# Tuning a nanobody against a yeast protein, side chain by side chain

The target was a ribosomal protein/NADH dehydrogenase domain-containing protein from Saccharomycetales, possibly one domain of it, and the binder was a nanobody. All structures and changes in binding described here were computed, not measured.

Target: MSKYVLPKAVKEIRFHLSQVAEASTPLRNFLVSSYPTLHKNNPALPILIREAQSAKPTVFVRFEKGVEVKKDLNGLDKSQIEGELKNLLGI

Starting design: QWQLVESGGGLVQAGGSLRLSCTASGFTISDYYMGWYRQTAGNEREWVAFIISDRLPLYADSVKGRFTISRDNAKNTVYLQMNSLKPEDTAVYYCAARGDDSGDLSWGQGTPVTVSS

Predicted structure:
């Protein structure tokens, strides 16, 4: 299990995925395995998980002063998703 | 006004099962991250489970494989099925609703669970 100690500048993480589409399965599996650590180590940080039938797997990270970055996760496997998320979070 | 009402707690022997219920009024549970926390005397509340959707339940490592969170949207009710209970699961269990704002949780009054050895 990866340690997720986030910089103070990170104010929100938001995931979009489909509850039905197979393209979202790697992100769903990532969340099942990694959400406990993310939440345990950052209990006040909003981690929003939005599902919609047509949603493509996507992560958004919001920083101070409303700065937000987005990464399309389509086609990535679980370990690639973890790597991209860590890159966005600066960890 | 928002209300969350827990029920189903009680005394059970180790290895046993309980099902907790949480009925919401004043809001629709499917619009929120519904979940359960628990608290032992002298400690902070510990996260137990959230249900994002029927296909995305999330569990703390300490309960994974033993507890199951589910919901019935028609009854506006969230459940926690607790199997293979251990004395370490003894706590007051709180239903929680988390909106999309940071860190804010609405709480029920709690339902006590005691697991005897």
């Amino acid at each position: 299990m990866s340690k997720y100690v986030l910089p103070k500048a990170v104010k929100e993480i938001r995931f979009h995925l489909s509850q039905v589409a197979e393209a979202s399965t790697p992100l769903r599996n990532f969340l099942v395995s990694s959400y406990p650590t993310l939440h345990k180590n950052n209990p006040a940080l909003p981690i929003l998980i939005r599902e919609a039938q047509s949603a493509k797997p996507t992560v958004f990270v919001r920083f101070e002063k409303g700065v937000e970055v987005k990464k399309d996760l389509n086609g990535l496997d679980k370990s690639q998703i973890e790597g991209e998320l860590k890159n966005l979070l600066g960890i | 006004q928002w209300q969350l009402v827990e029920s189903g707690g009680g005394l059970v022997q180790a290895g046993g099962s309980l099902r907790l219920s949480c009925t919401a009024s004043g809001f629709t549970i499917s619009d929120y991250y519904m979940g359960w926390y628990r608290q032992t005397a002298g400690n902070e509340r510990e996260w137990v489970a959230f249900i994002i959707s029927d296909r995305l339940p999330l569990y703390a490592d300490s309960v994974k494989g033993r507890f199951t969170i589910s919901r019935d949207n028609a009854k506006n009710t969230v459940y926690l099925q607790m199997n293979s209970l251990k004395p370490e699961d003894t706590a007051v269990y709180y239903c929680a609703a988390r909106g999309d704002d940071s860190g804010d949780l609405s709480w029920g009054q709690g339902t006590p669970v005691t697991v005897s050895s």

Residues are numbered sequentially along each chain, without an antibody scheme.

The nanobody lay across helical and strand surfaces of the target. On the helical side, its framework Trp47 and CDR2 residues Phe50 and Leu58 gathered around target Tyr35, while framework Tyr37 hydrogen-bonded to target His39. On the strand side, Tyr33 in CDR1 and Ile52 in CDR2 rested against target Ile49. Binder Ser53 and Arg55 added hydrogen bonds to target Glu51 and the Gln19 backbone, respectively.

Each variant was built on and compared with the working design, the best one so far.

## 1. L58M+G103H

Binder Leu58 lay against target Val32 and Tyr35, and Gly103 in CDR3 grazed target Pro46. The variant was a poorer predicted binder and was dropped. It gave no reliable pose, so neither the flexible methionine nor the bulky histidine could be singled out.

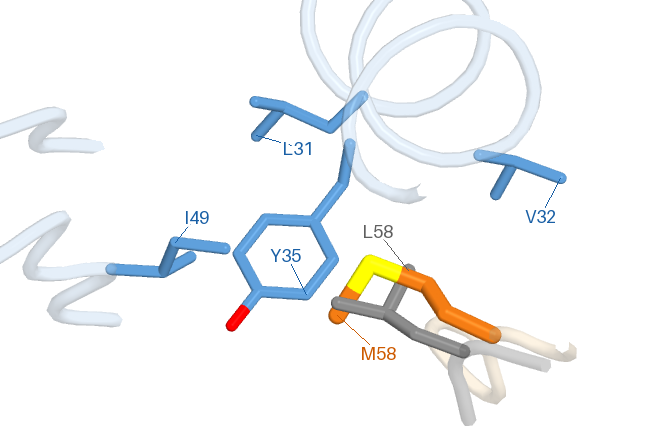
L58M beside target Leu31, Val32, Tyr35 and Ile49, with the old side chain gray, the new one orange and target residues blue. Only one of the repeated predictions is pictured each time, with dashes for its possible hydrogen bonds; the description keeps to bonds found in a majority of the models.

## 2. D100G

Asp100 in CDR3 lightly touched target Leu48 and Arg50. Predicted affinity was about the same with glycine, and the working design kept aspartate. Gly100 only brushed Arg50, suggesting that the acidic side chain had offered little net benefit despite the nearby positive charge.

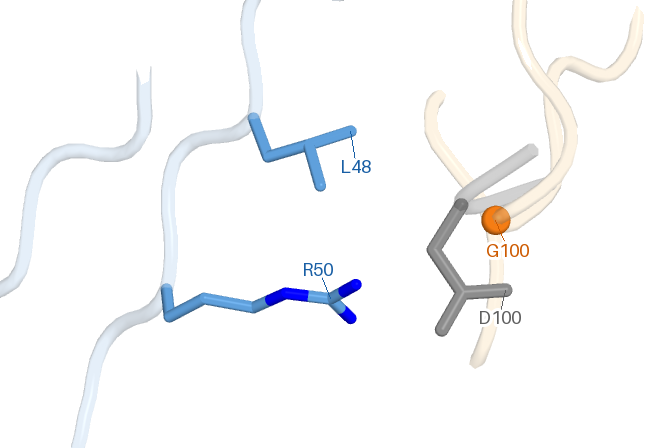
D100G with target Leu48 and Arg50.

## 3. I52L

Binder Ile52 sat against target Ile49. The predicted effect of leucine was negative, so isoleucine stayed. No dependable pose emerged. Because the two side chains match in size and differ in branching, this spot may be sensitive to shape.

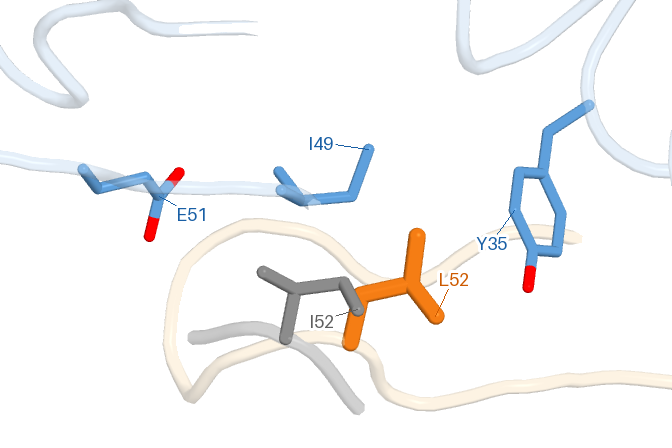
I52L among target Tyr35, Ile49 and Glu51.

## 4. D100A

Binder Asp100, at the edge of target Leu48 and Arg50, next became alanine. Predicted affinity was higher, and this became the working design.

Ala100 itself only grazed Arg50, but binder Asp101 gained a salt bridge to that arginine, and binder Arg55 settled against target Arg28. Glycine had also removed the charge without a gain, so alanine's methyl group or more restricted backbone may have helped position the loop.

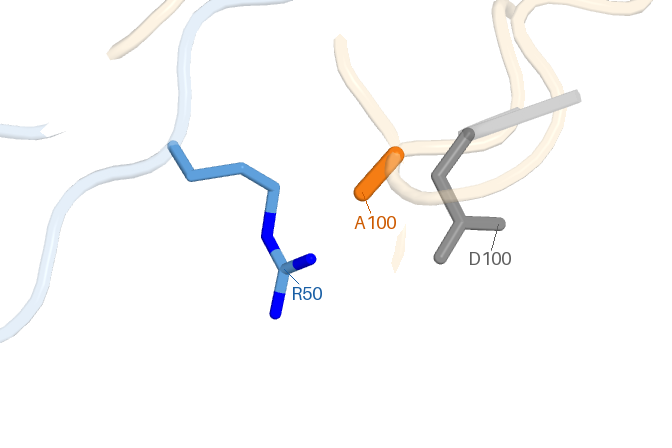
D100A near target Arg50, with the old binder laid onto the new pose.

## 5. S53N+L58I

Binder Ser53 hydrogen-bonded to target Glu51, while Leu58 covered target Val32 and Tyr35. Together the mutations were predicted to be severely damaging and were discarded. The variant could not be placed with confidence. A longer polar side chain might have spoiled the hydrogen bond, or altered branching might have disturbed the helix contact.

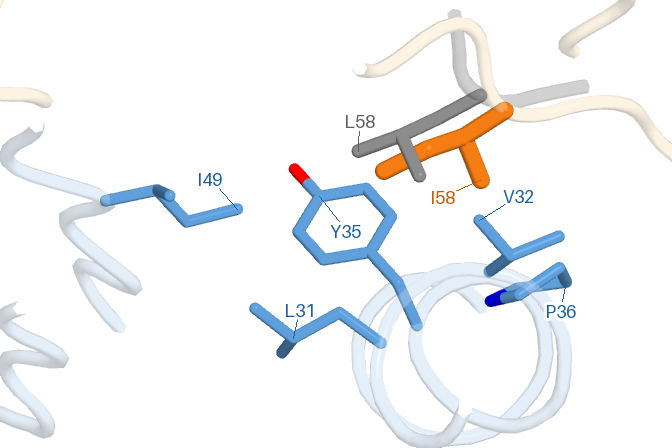
L58I with target Leu31, Val32, Tyr35, Pro36 and Ile49.

## 6. P57I

Pro57 in CDR2 made only glancing contact with target Val32. Isoleucine was predicted to boost binding and was carried forward. It touched Val32 just as lightly, so contacts did not explain the gain. Replacing proline's ring may have let CDR2 adopt a more suitable shape.

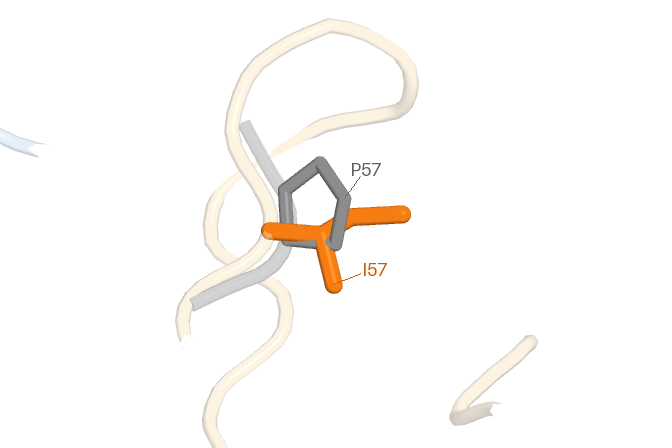
P57I, with no target residue close enough to be drawn.

## 7. L56E

In the working design, Leu56 of CDR2 nestled against target Arg28, Leu31 and Glu51. Glutamate made a far poorer predicted binder, and leucine stayed. There was no trustworthy pose to inspect. A carboxylate beside nonpolar Leu31 and acidic Glu51 probably cost more than any attraction to Arg28 could repay.

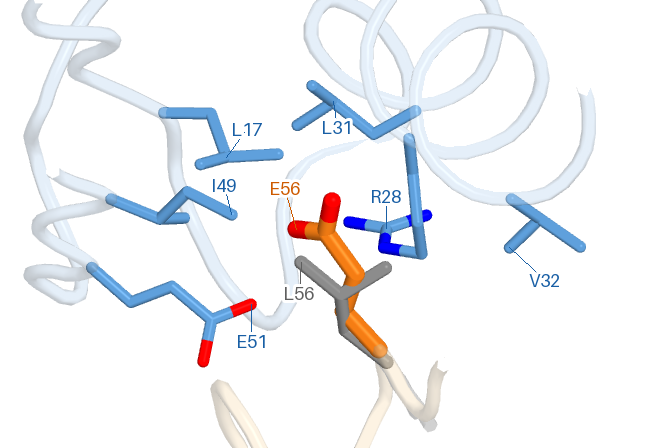
L56E laid onto the earlier design's pose, near target Arg28, Leu31, Val32 and Glu51.

## 8. Y33H+G103A

By now binder Tyr33 only skimmed target Ile47, Leu48 and Ile49, and Gly103 just reached Leu48. The predicted effect was strongly positive, and both mutations entered the working design.

His33 lay against Ile49 and hydrogen-bonded to its backbone, while Ala103 met target Pro46. Binder Arg98 also gained a hydrogen bond to the backbone of target Ile47. A smaller ring and an added methyl group may have seated the binder more closely along the strand, although this variant could not divide the credit.

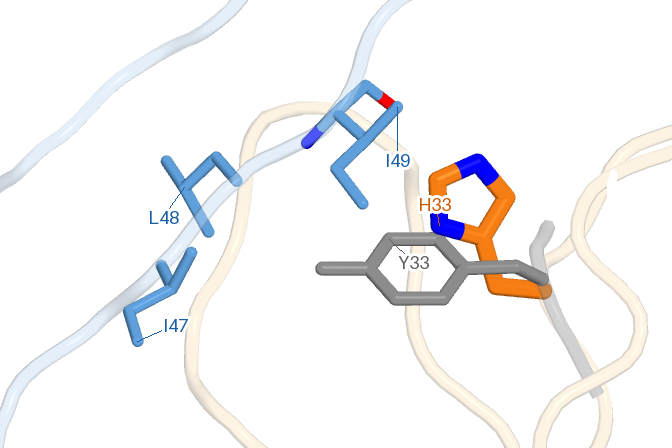
Y33H alongside target Ile47, Leu48 and Ile49.

## 9. S102V

Ser102 in CDR3 brushed target Leu48. Valine was predicted to diminish binding and was not kept. Its contact with Leu48 remained marginal, so it may have added nonpolar surface without burying it, or strained the loop.

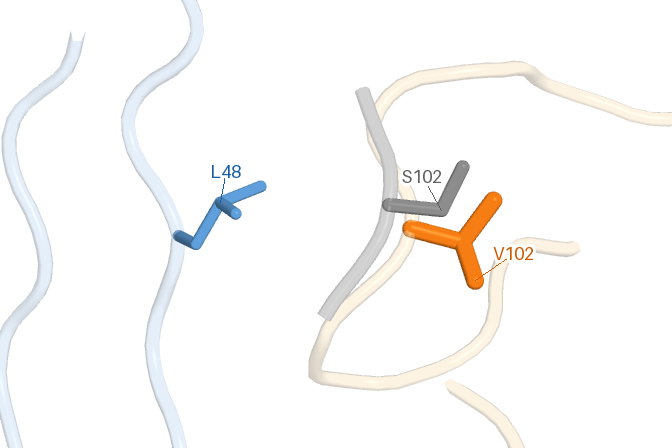
S102V next to target Leu48.

## 10. H33Y+A100S

Binder His33 held target Ile49 through packing and a backbone hydrogen bond, and Ala100 now rested on target Arg50. With both mutated, predicted affinity was much lower, leaving the working design unchanged.

Tyr33 still lay against Ile49 and hydrogen-bonded to the backbones of both Ile49 and Arg50. Ser100 left Arg50 and only grazed target Leu48 and Ile49. The larger ring, the lost alanine contact or both could have been responsible, and an extra hydrogen bond did not compensate.

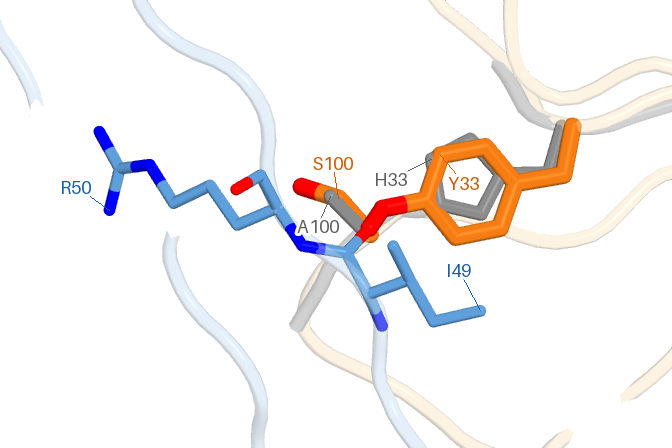
H33Y+A100S with target Ile49 and Arg50.

## 11. L56V

Binder Leu56 leaned on target Leu31 and Glu51. Shortening it to valine was predicted to be very damaging, and the mutation was rejected.

Val56 contacted target Arg28 instead. Binder Arg55 lost its hydrogen bond to the target Gln19 backbone and gained a salt bridge with target Glu22. Taken with L56E, this suggested that the position needed both leucine's reach and its nonpolar tip.

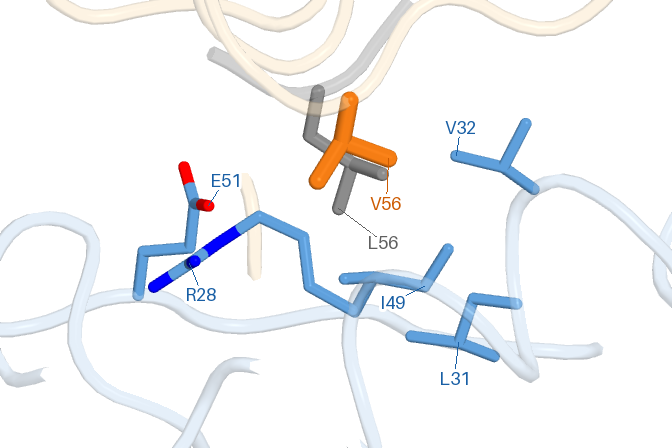
L56V among target Arg28, Leu31, Val32, Ile49 and Glu51.

## 12. L58I

Binder Leu58, against target Val32 and Tyr35, was now mutated alone. Predicted affinity was lower, so leucine remained.

Ile58 kept both partners and added target Leu31 and Pro36, so lost contacts were not the explanation. Branching nearer the backbone may have fitted the helix awkwardly. The larger drop in variant 5 hinted that S53N had also hurt, though the working design had since changed.

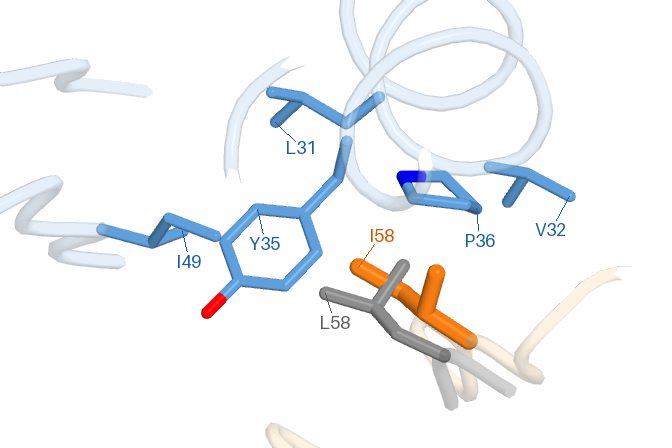
L58I facing target Leu31, Val32, Tyr35, Pro36 and Ile49.

## 13. I57G

Binder Ile57 scarcely reached target Val32. Glycine was predicted to diminish binding sharply and was set aside.

Gly57 had no steady target contact, and its neighbors suffered too: Arg55 no longer lay against target Arg28, nor Leu56 against target Leu31. With isoleucine favored over both rigid proline and flexible glycine, this position probably worked by supporting the shape of CDR2.

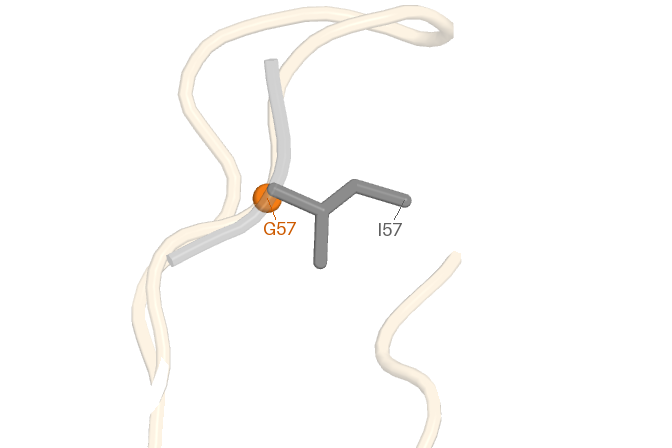
I57G, with no target residue near enough to be shown.

## 14. A103M

Binder Ala103 sat on target Pro46. Methionine was predicted to be tolerated, with no clear gain, and alanine was retained.

Met103 reached both Pro46 and target Leu48. However, binder Ile52 lost its packing against target Ile49, and binder Arg55 and Arg98 lost their hydrogen bonds to the target backbone. These losses plausibly offset the local gain.

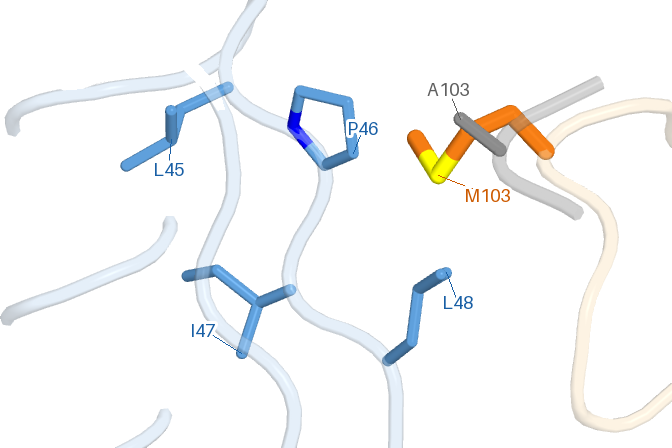
A103M beside target Leu45, Pro46, Ile47 and Leu48.

## 15. A103G

This mutation removed the methyl group that binder Ala103 placed against target Pro46. The predicted effect was negative, and alanine again stayed.

Gly103 merely skimmed target Leu48. This single reversal supported a contribution from Ala103 in variant 8, probably through Pro46 contact or a steadier loop. The loss was smaller than that earlier gain, leaving room for His33 to have helped too.

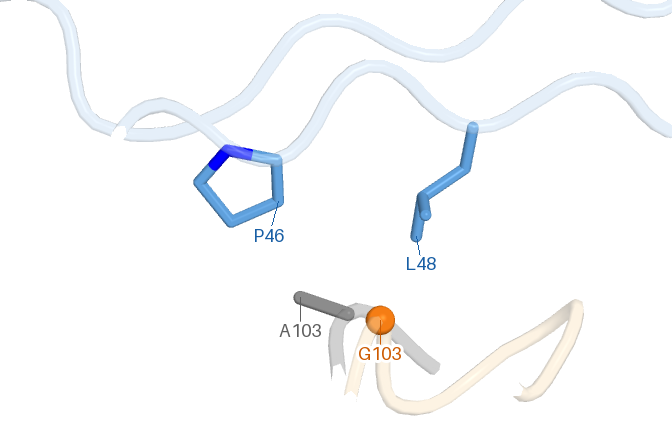
A103G with target Pro46 and Leu48.

## 16. R98L

Arg98 in CDR3 hydrogen-bonded to the backbone of target Ile47. The leucine variant was a much poorer predicted binder and was dropped. Its pose was too uncertain to interpret, but leucine's side chain cannot donate a hydrogen bond, so losing that link was a plausible cause.

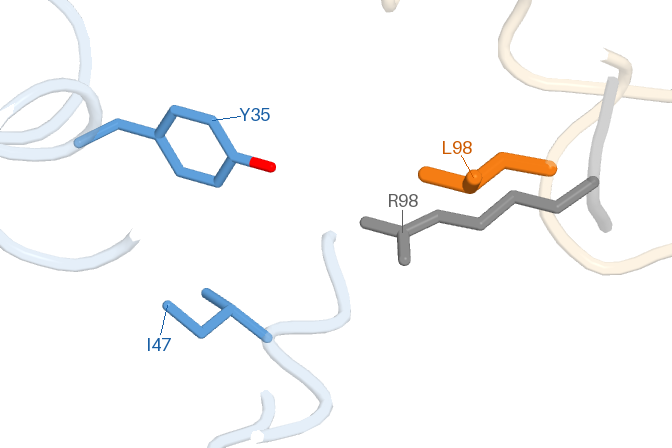
R98L laid onto the earlier design's pose, with target Tyr35 and Ile47.

## The final design

The best design came from variant 8 and carried Y33H+P57I+D100A+G103A. It was a far better predicted binder than the starting design, with moderate confidence in its modelled interface.

Final design: QWQLVESGGGLVQAGGSLRLSCTASGFTISDYHMGWYRQTAGNEREWVAFIISDRLILYADSVKGRFTISRDNAKNTVYLQMNSLKPEDTAVYYCAARGADSADLSWGQGTPVTVSS

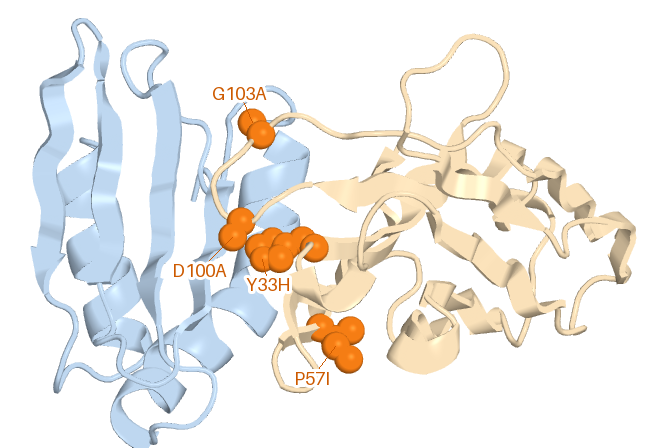
The final complex, with the target pale blue, the binder pale orange and side chains that differ from the start as orange spheres.

## What this target wants from a binder

Along the target strand, the predictions favored hydrogen bonds to the backbone, from binder His33 to Ile49 and from binder Arg98 to Ile47, with binder Ile52 packed alongside. They also favored small nonpolar side chains in CDR3: Ala103 against target Pro46 and Ala100 against target Arg50, which paired with binder Asp101.

On the helical surface, they favored leucine at binder positions 56 and 58, with isoleucine between them as a likely support. Binder Tyr37, Trp47 and Phe50 supplied aromatic contacts around target Tyr35 and His39, but were never varied.

The predictions argued against a negative charge or a shorter side chain at binder position 56, glycine at 57 or 103, leucine at 98 and valine at 102. Even exchanging leucine and isoleucine at 52 or 58 lowered predicted affinity, suggesting that these positions need a particular shape as well as nonpolar character.